# Mutating a minibinder against UPF0311 protein KAJ83_05905

The target is UPF0311 protein KAJ83_05905 from Alphaproteobacteria.

Target sequence: MKAVRPAPIGAGRRFGNGDPVISAPSLKSAYLGELRVVFARSHIIGDTPAGARRVDCFESGHFQGPRLNARVLPGTSDWLLGGRDGVHRPDVRVCLETDGGERLLMSYRGVRRGTPEAMERFARALPVDPESYYLRSLILFEAATSGPHAWLNDLVAVGIGRREPEATCYDVFEIL

Starting minibinder: SRAELVAQEIARLQRRFAELLRRLRQLQREHAASGGGGGGDSEEERQQREQDMDDIKEIMAAIADMIAKKQAQLAKLLS

Predicted structure:
Amino acid sequence: MKAVRPAPIGAGRRFGNGDPVISAPSLKSAYLGELRVVFARSHIIGDTPAGARRVDCFESGHFQGPRLNARVLPGTSDWLLGGRDGVHRPDVRVCLETDGGERLLMSYRGVRRGTPEAMERFARALPVDPESYYLRSLILFEAATSGPHAWLNDLVAVGIGRREPEATCYDVFEIL
Amino acid sequence: SRAELVAQEIARLQRRFAELLRRLRQLQREHAASGGGGGGDSEEERQQREQDMDDIKEIMAAIADMIAKKQAQLAKLLS
Repeated sequence: MKAVRPAPIGAGRRFGNGDPVISAPSLKSAYLGELRVVFARSHIIGDTPAGARRVDCFESGHFQGPRLNARVLPGTSDWLLGGRDGVHRPDVRVCLETDGGERLLMSYRGVRRGTPEAMERFARALPVDPESYYLRSLILFEAATSGPHAWLNDLVAVGIGRREPEATCYDVFEIL
Repeated sequence: SRAELVAQEIARLQRRFAELLRRLRQLQREHAASGGGGGGDSEEERQQREQDMDDIKEIMAAIADMIAKKQAQLAKLLS
């Protein structure tokens, strides 16, 4: 005989009973903001022992979010690596200046892959079908430890990237 | 403000569109001039210029589409 809990009083469903089914935890995140970096110029290095190297320079743009608002400064660059596998690996340092004048660094490394046609269009700076590629990055920030954005030093973020005309954009999420 | 950033982006895209239009017109003039004699222009060079002109037209169309989207966004932010 066992005691029953409440539905209409009767045989109840047990909570907390039984071995859990194996499940993976979900990734928890919070929206941090949108990065937009506006293309200015490229410097083609060519084939190196590390792969095909190009440096893309950005001179403007913004980061816009609920807790961080800043403009992109000149000096921002992507040290892009193209592998023989046809995958692009962005390696970016973003120089930011907040509305209050604080300077910050946003650093990210990522993966851009897509159909051969998408990758050719990226190389020619043409529009690329949003459904034809994958662009994701791991993101870290650096801020002065004495400043109002020191909290950025203590988080890891990810970005979901998209190409816009002469710009790259990321929706940026803090991993919680 | 968000509206100010969107307006600044519209202005940037409009300036870029104008720059690309000027470049397209320059290439069109060069292409028309090369058709008269092929002085120094190989067939490969003519084909590359045609491709460049087509690429610029496609980029300009994408910029125009983005301007329209951002103008709609701006109108919504200001309402």

All structures and binding outcomes described here are computed predictions, not measurements.

## Design 1: L20V and I59V

L20V and I59V together lower predicted affinity relative to the starting design, which remains the running best. Originally, Leu20 in the binder's first helix grazes target Glu166, and Ile59 in its second helix rests against target Leu126. The mutant has no reliable bound model. Each valine is one carbon smaller, so looser packing is a plausible cause, though either mutation could be responsible.

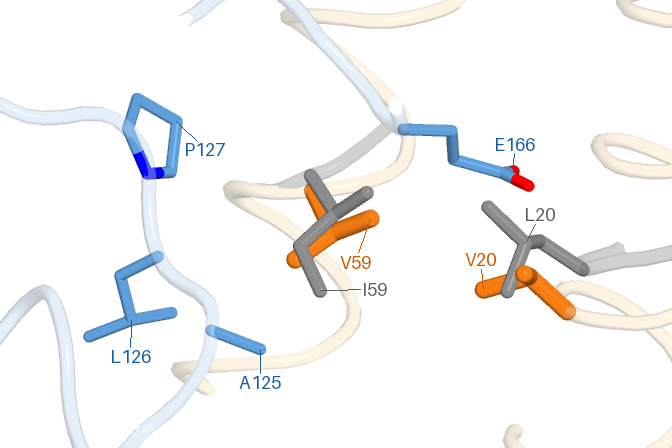
I59V and L20V with target Ala125, Leu126, Pro127 and Glu166; in close-ups, old side chains are gray, new ones orange and target residues blue. Only one of the repeated predictions is pictured each time, with dashes for its possible hydrogen bonds; a bond that most other predictions lack is treated as absent in the text.

## Design 2: R12Q and E58F

The combination of R12Q and E58F is strongly disfavored by the calculation. In the running best, binder Arg12 lies against target Val38, while binder Glu58 forms a salt bridge with target Arg121 and touches Pro127. Both mutations remove a charge, and phenylalanine cannot form that bridge. This may explain why the mutant cannot be docked with confidence.

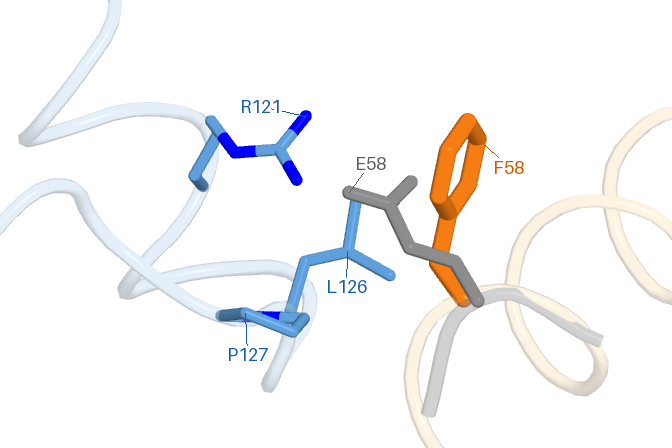
E58F near target Arg121, Leu126 and Pro127, with the variant laid onto the earlier pose.

## Design 3: D55T and A62R

With D55T and A62R, predicted affinity falls sharply. Binder Asp55 normally pairs with target Arg124 and contacts Leu126, and the small binder Ala62 sits against target Pro127. No dependable pose emerges for the mutant. Threonine gives up the charge pair, while arginine brings bulk and positive charge toward an arginine-bearing surface; either could be harmful.

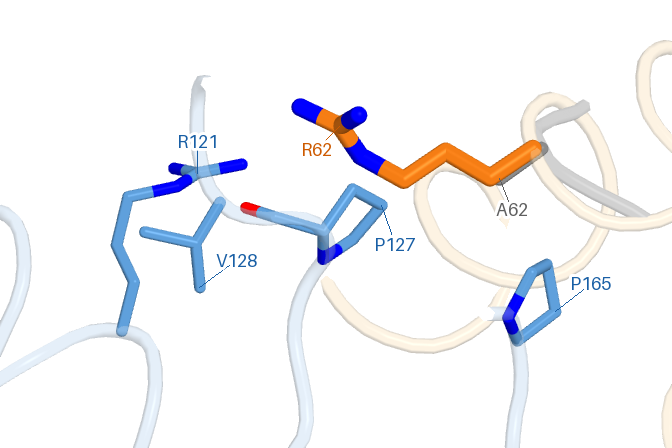
A62R near target Arg121, Pro127, Val128 and Pro165, with the variant laid onto the earlier pose.

## Design 4: K76E

K76E is predicted to be tolerated, with little change in binding. Near the end of the binder's second helix, neither lysine nor glutamate makes lasting contact with the target, which probably explains why reversing the charge matters so little. The mutation is not kept.

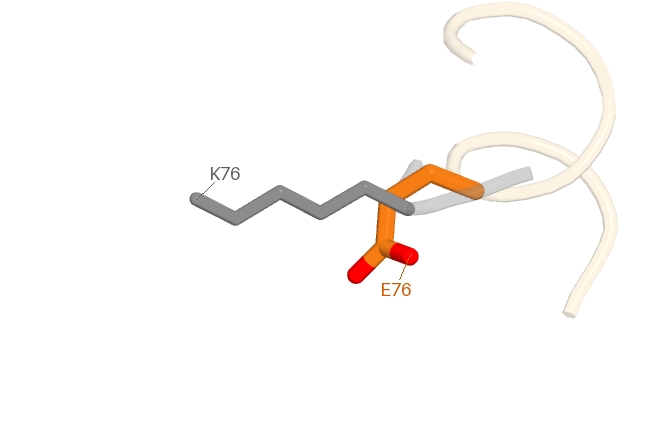
K76E, with no target residue close enough to be drawn.

## Design 5: E58D

Predicted affinity holds roughly steady with E58D. Aspartate is one methylene shorter than glutamate, yet it preserves both the salt bridge to target Arg121 and the contact with Pro127. The carboxylate thus appears to matter more than its exact reach. The running best retains Glu58.

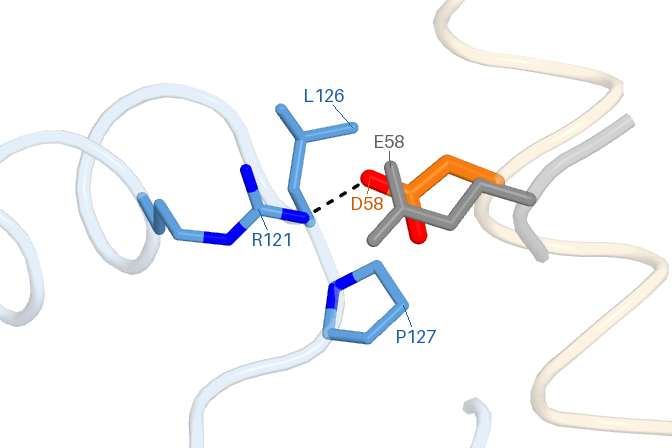
E58D with target Arg121, Leu126 and Pro127.

## Design 6: R12P and K70R

R12P with K70R is predicted to diminish binding, and neither is kept. Proline at binder position 12 loses the contact with target Val38 and, lacking a backbone NH, may disturb the first helix. Binder Arg70 gains a salt bridge to target Glu164 but, like the lysine before it, places a positive charge beside target Arg36. Binder Ala62 also trades target Pro127 for Pro165. The new bridge apparently cannot offset the accompanying costs.

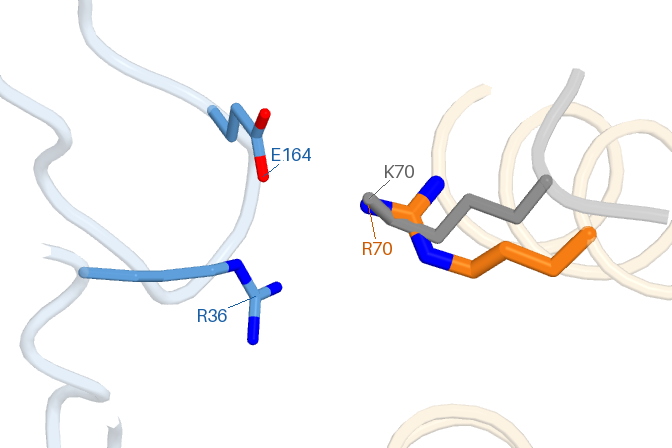
K70R with target Arg36 and Glu164.

## Design 7: E58Y

On its own, E58Y is predicted to be severely damaging. Tyrosine replaces the binder glutamate that meets target Arg121 and Pro127, and the model no longer settles on a trustworthy pose. Since aspartate is tolerated here, the likely cause is the lost negative charge, the bulky ring, or both.

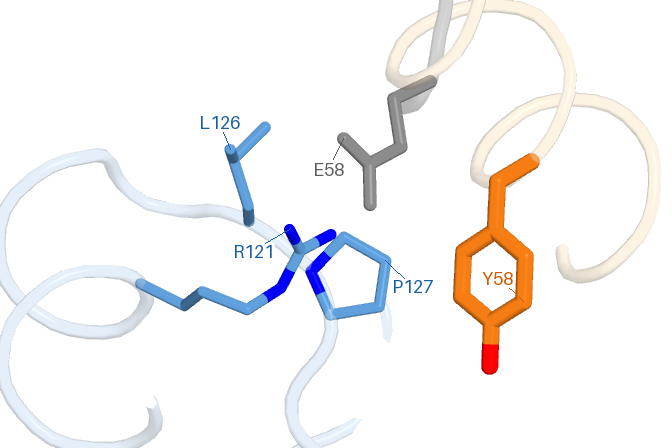
E58Y with target Arg121, Leu126 and Pro127.

## Design 8: E9H and I63V

The calculation strongly disfavors E9H paired with I63V. In the running best, binder Glu9 only brushes target Arg36, and binder Ile63 rests on target Pro165. The mutant's placement is uncertain. Losing an acid near an arginine and trimming a hydrophobic contact could both hurt, but these modest contacts do not fully explain so large a drop.

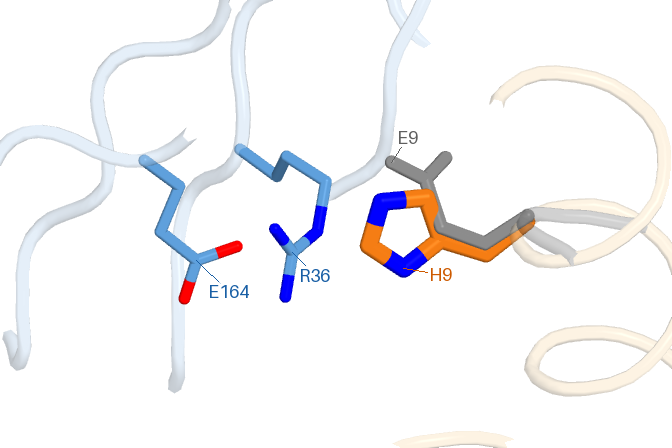
E9H near target Arg36 and Glu164, with the variant laid onto the earlier pose.

## Design 9: K70F

K70F is predicted to boost binding, and this design becomes the running best. Binder Lys70 holds a positive charge close to target Arg36, whereas phenylalanine packs against that residue. The gain plausibly comes from replacing repulsion with an aromatic face, a good partner for arginine.

Other contacts adjust as well. Binder Glu9 now forms a salt bridge with target Arg36, and binder Arg2 hydrogen-bonds to target Asn69 and the backbone of Gly65. Binder Ala62 loses its contact with target Pro127.

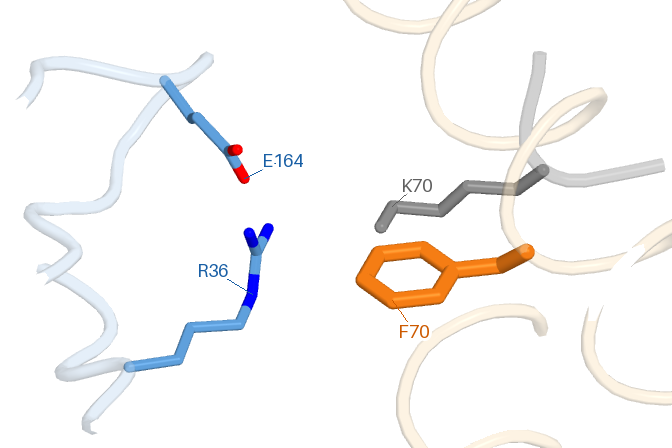
K70F with target Arg36 and Glu164.

## Design 10: R2F and D65K

Adding R2F and D65K makes predicted affinity rise substantially, and both join K70F in the running best. At the start of the binder's first helix, Phe2 gives up arginine's hydrogen bonds to target Gly65 and Asn69 and lies against target His62 and Gln64 instead. Binder position 65 has no persistent target contact as either aspartate or lysine. Nearby, binder Lys69 gains a salt bridge to target Glu164, although it also approaches the positive Arg162.

The new ring packing is an attractive explanation, but D65K could act indirectly through the binder's charge, so neither mutation can take sole credit.

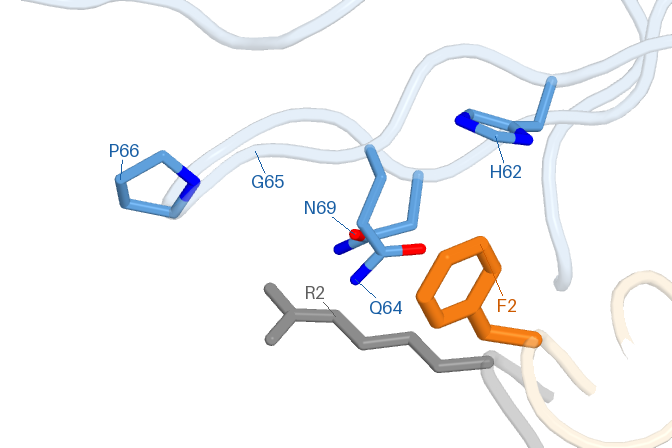
R2F with target His62, Gln64, Gly65, Pro66 and Asn69.

## Design 11: E58R and I63L

Together, E58R and I63L are predicted to be highly damaging. The binder shifts on the target. Its Arg58 keeps neither the bridge to target Arg121 nor the contact with Pro127, and its Leu63 loses isoleucine's light touch on target Pro165. Repulsion between the two arginines is a reasonable suspect, though the leucine may contribute.

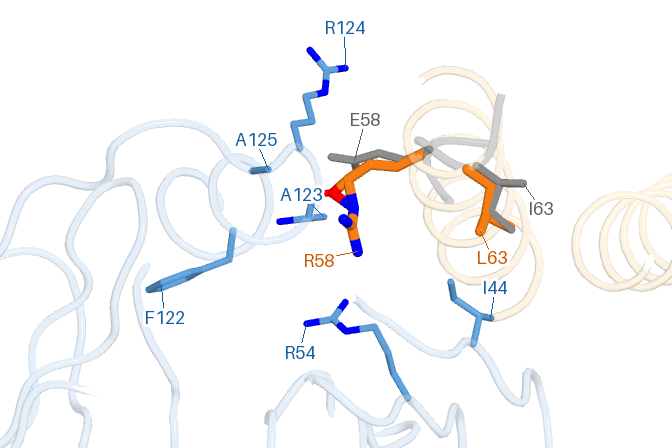
E58R and I63L near target Phe122, Ala123, Arg124 and Ala125, with the old binder laid onto the new pose.

## Design 12: R12F and F70K

Predicted affinity falls with R12F and F70K. By this stage, binder Arg12 forms a salt bridge with target Glu166, besides touching Val38 and lying near the like-charged Arg36. Phe12 packs against Val38 and Glu166 but cannot make the bridge. Restoring binder Lys70 returns a positive charge to the vicinity of target Arg36, and binder Lys69 moves away from target Glu164 and Arg162. Undoing K70F may account for the decline, leaving the effect of Phe12 unresolved.

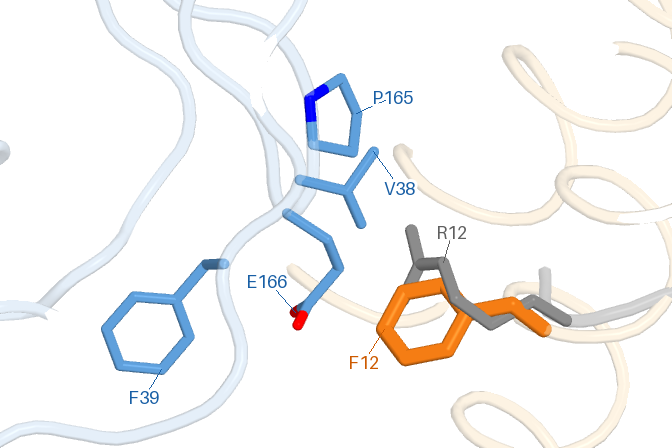
R12F with target Val38, Phe39, Pro165 and Glu166.

## Design 13: Q51E and E58W

Q51E plus E58W is disfavored by the calculation. In the binder's second helix, Gln51 leans on target Arg124, but Glu51 makes no stable contact in this model. Binder Trp58 only skims target Arg121 and Pro127, without glutamate's salt bridge. The outcome fits a preference for a compact acid at position 58, although two residues change at once.

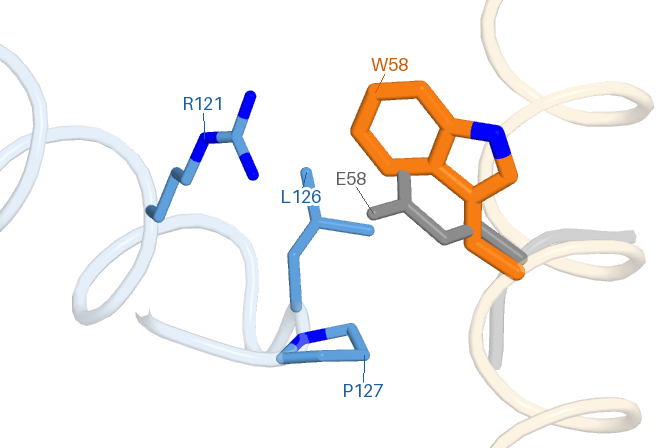
E58W with target Arg121, Leu126 and Pro127.

## Design 14: D55A and I59E

D55A and I59E are predicted to diminish binding drastically, and no convincing complex is obtained. Alanine removes the binder's salt bridge to target Arg124, while glutamate puts a charge where binder Ile59 meets the hydrophobic target Leu126. Both original residues contact that leucine, so the pair probably undermines the charged and nonpolar parts of one patch together.

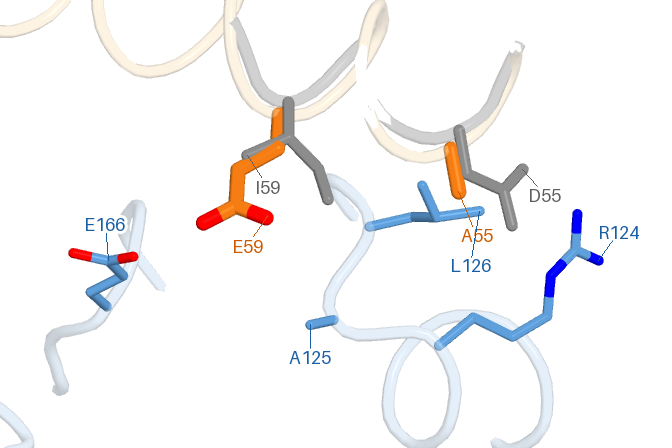
I59E and D55A near target Arg124, Ala125, Leu126 and Glu166, with the variant laid onto the earlier pose.

## Design 15: F2I and F70L

For F2I with F70L, predicted affinity falls steeply. Binder Ile2 keeps contact with target Gln64 but exchanges His62 for Asn69, and binder Leu70 fails to hold on to target Arg36. Two additions elsewhere do not compensate: binder Ile63 packs against target Pro165, and binder Gln73 hydrogen-bonds to target Gln64. Hydrophobicity alone therefore seems insufficient, and a flat ring probably matters at one or both positions.

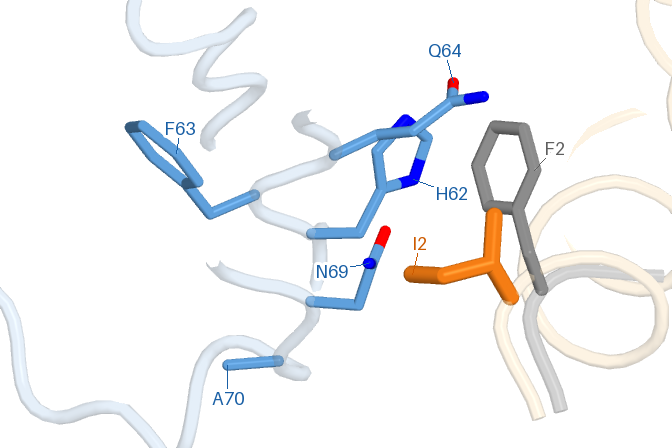
F2I with target His62, Phe63, Gln64, Asn69 and Ala70.

## Design 16: F2W and E9R

F2W combined with E9R is heavily disfavored by the calculation. The binder adopts a different pose, in which its Trp2 meets target Tyr31 rather than His62 and Gln64. Binder Arg9 abandons target Arg36, forming salt bridges with target Glu34 and Asp171 while lying against Arg162. Charge reversal beside Arg36 may destabilize the earlier arrangement, as may the larger ring. New salt bridges in another pose do not guarantee better predicted binding.

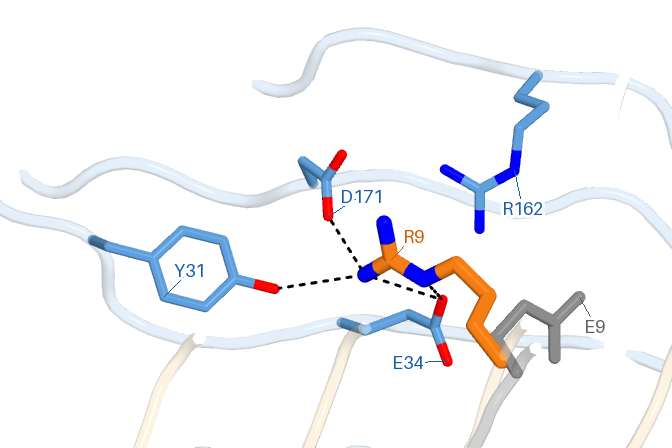
E9R with target Tyr31, Glu34, Arg162 and Asp171, with the old binder laid onto the new pose.

## Design 17: Q51E and F70W

Q51E and F70W are predicted to be tolerated together, leaving binding about the same. Here binder Glu51 keeps the contact with target Arg124 and adds a salt bridge to it. Binder Trp70 stays against target Arg36 and also reaches His62, while binder Lys69 no longer lies near target Arg162. The contacts look favorable and do not explain the absence of a gain. Neither mutation is kept.

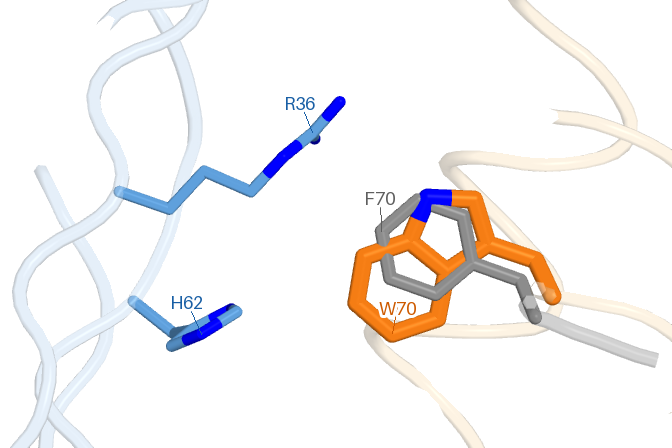
F70W with target Arg36 and His62.

## The final binder

Design 10 is the overall best. It carries R2F, D65K and K70F, has a confidently modelled interface, and is predicted to bind far better than the starting design.

Final sequence: SFAELVAQEIARLQRRFAELLRRLRQLQREHAASGGGGGGDSEEERQQREQDMDDIKEIMAAIAKMIAKFQAQLAKLLS

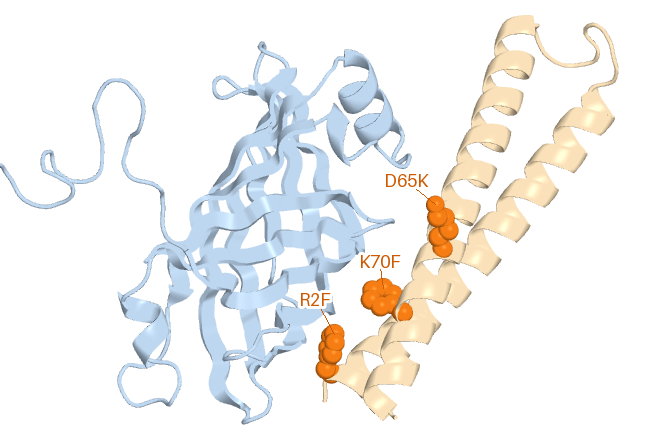
The final complex, with the target pale blue, the binder pale orange and side chains that differ from the start as orange spheres.

## What the target wants from a binder

The predictions favor acidic side chains facing the target's arginines: binder Glu9 at Arg36, Asp55 at Arg124, and glutamate or aspartate at position 58 beside Arg121. In the other direction, binder Arg12 and Arg16 pair with target Glu166, and binder Lys69 with target Glu164.

They also favor an aromatic ring at binder position 70 against target Arg36, and phenylalanine at position 2 against target His62 and Gln64, the latter gained alongside Lys65. Further packing comes from binder Ile59 on target Leu126, Met66 on target Glu164 and Pro165, Leu5 on target Arg71, and Gln51 on target Arg124.

The clearest things to avoid are an aromatic ring at binder position 58 and lysine at 70. Evidence from paired mutations also argues against arginine at 9, 58 or 62, proline at 12, removing the acid at 55, shrinking or charging Ile59, and replacing both phenylalanines with aliphatic residues.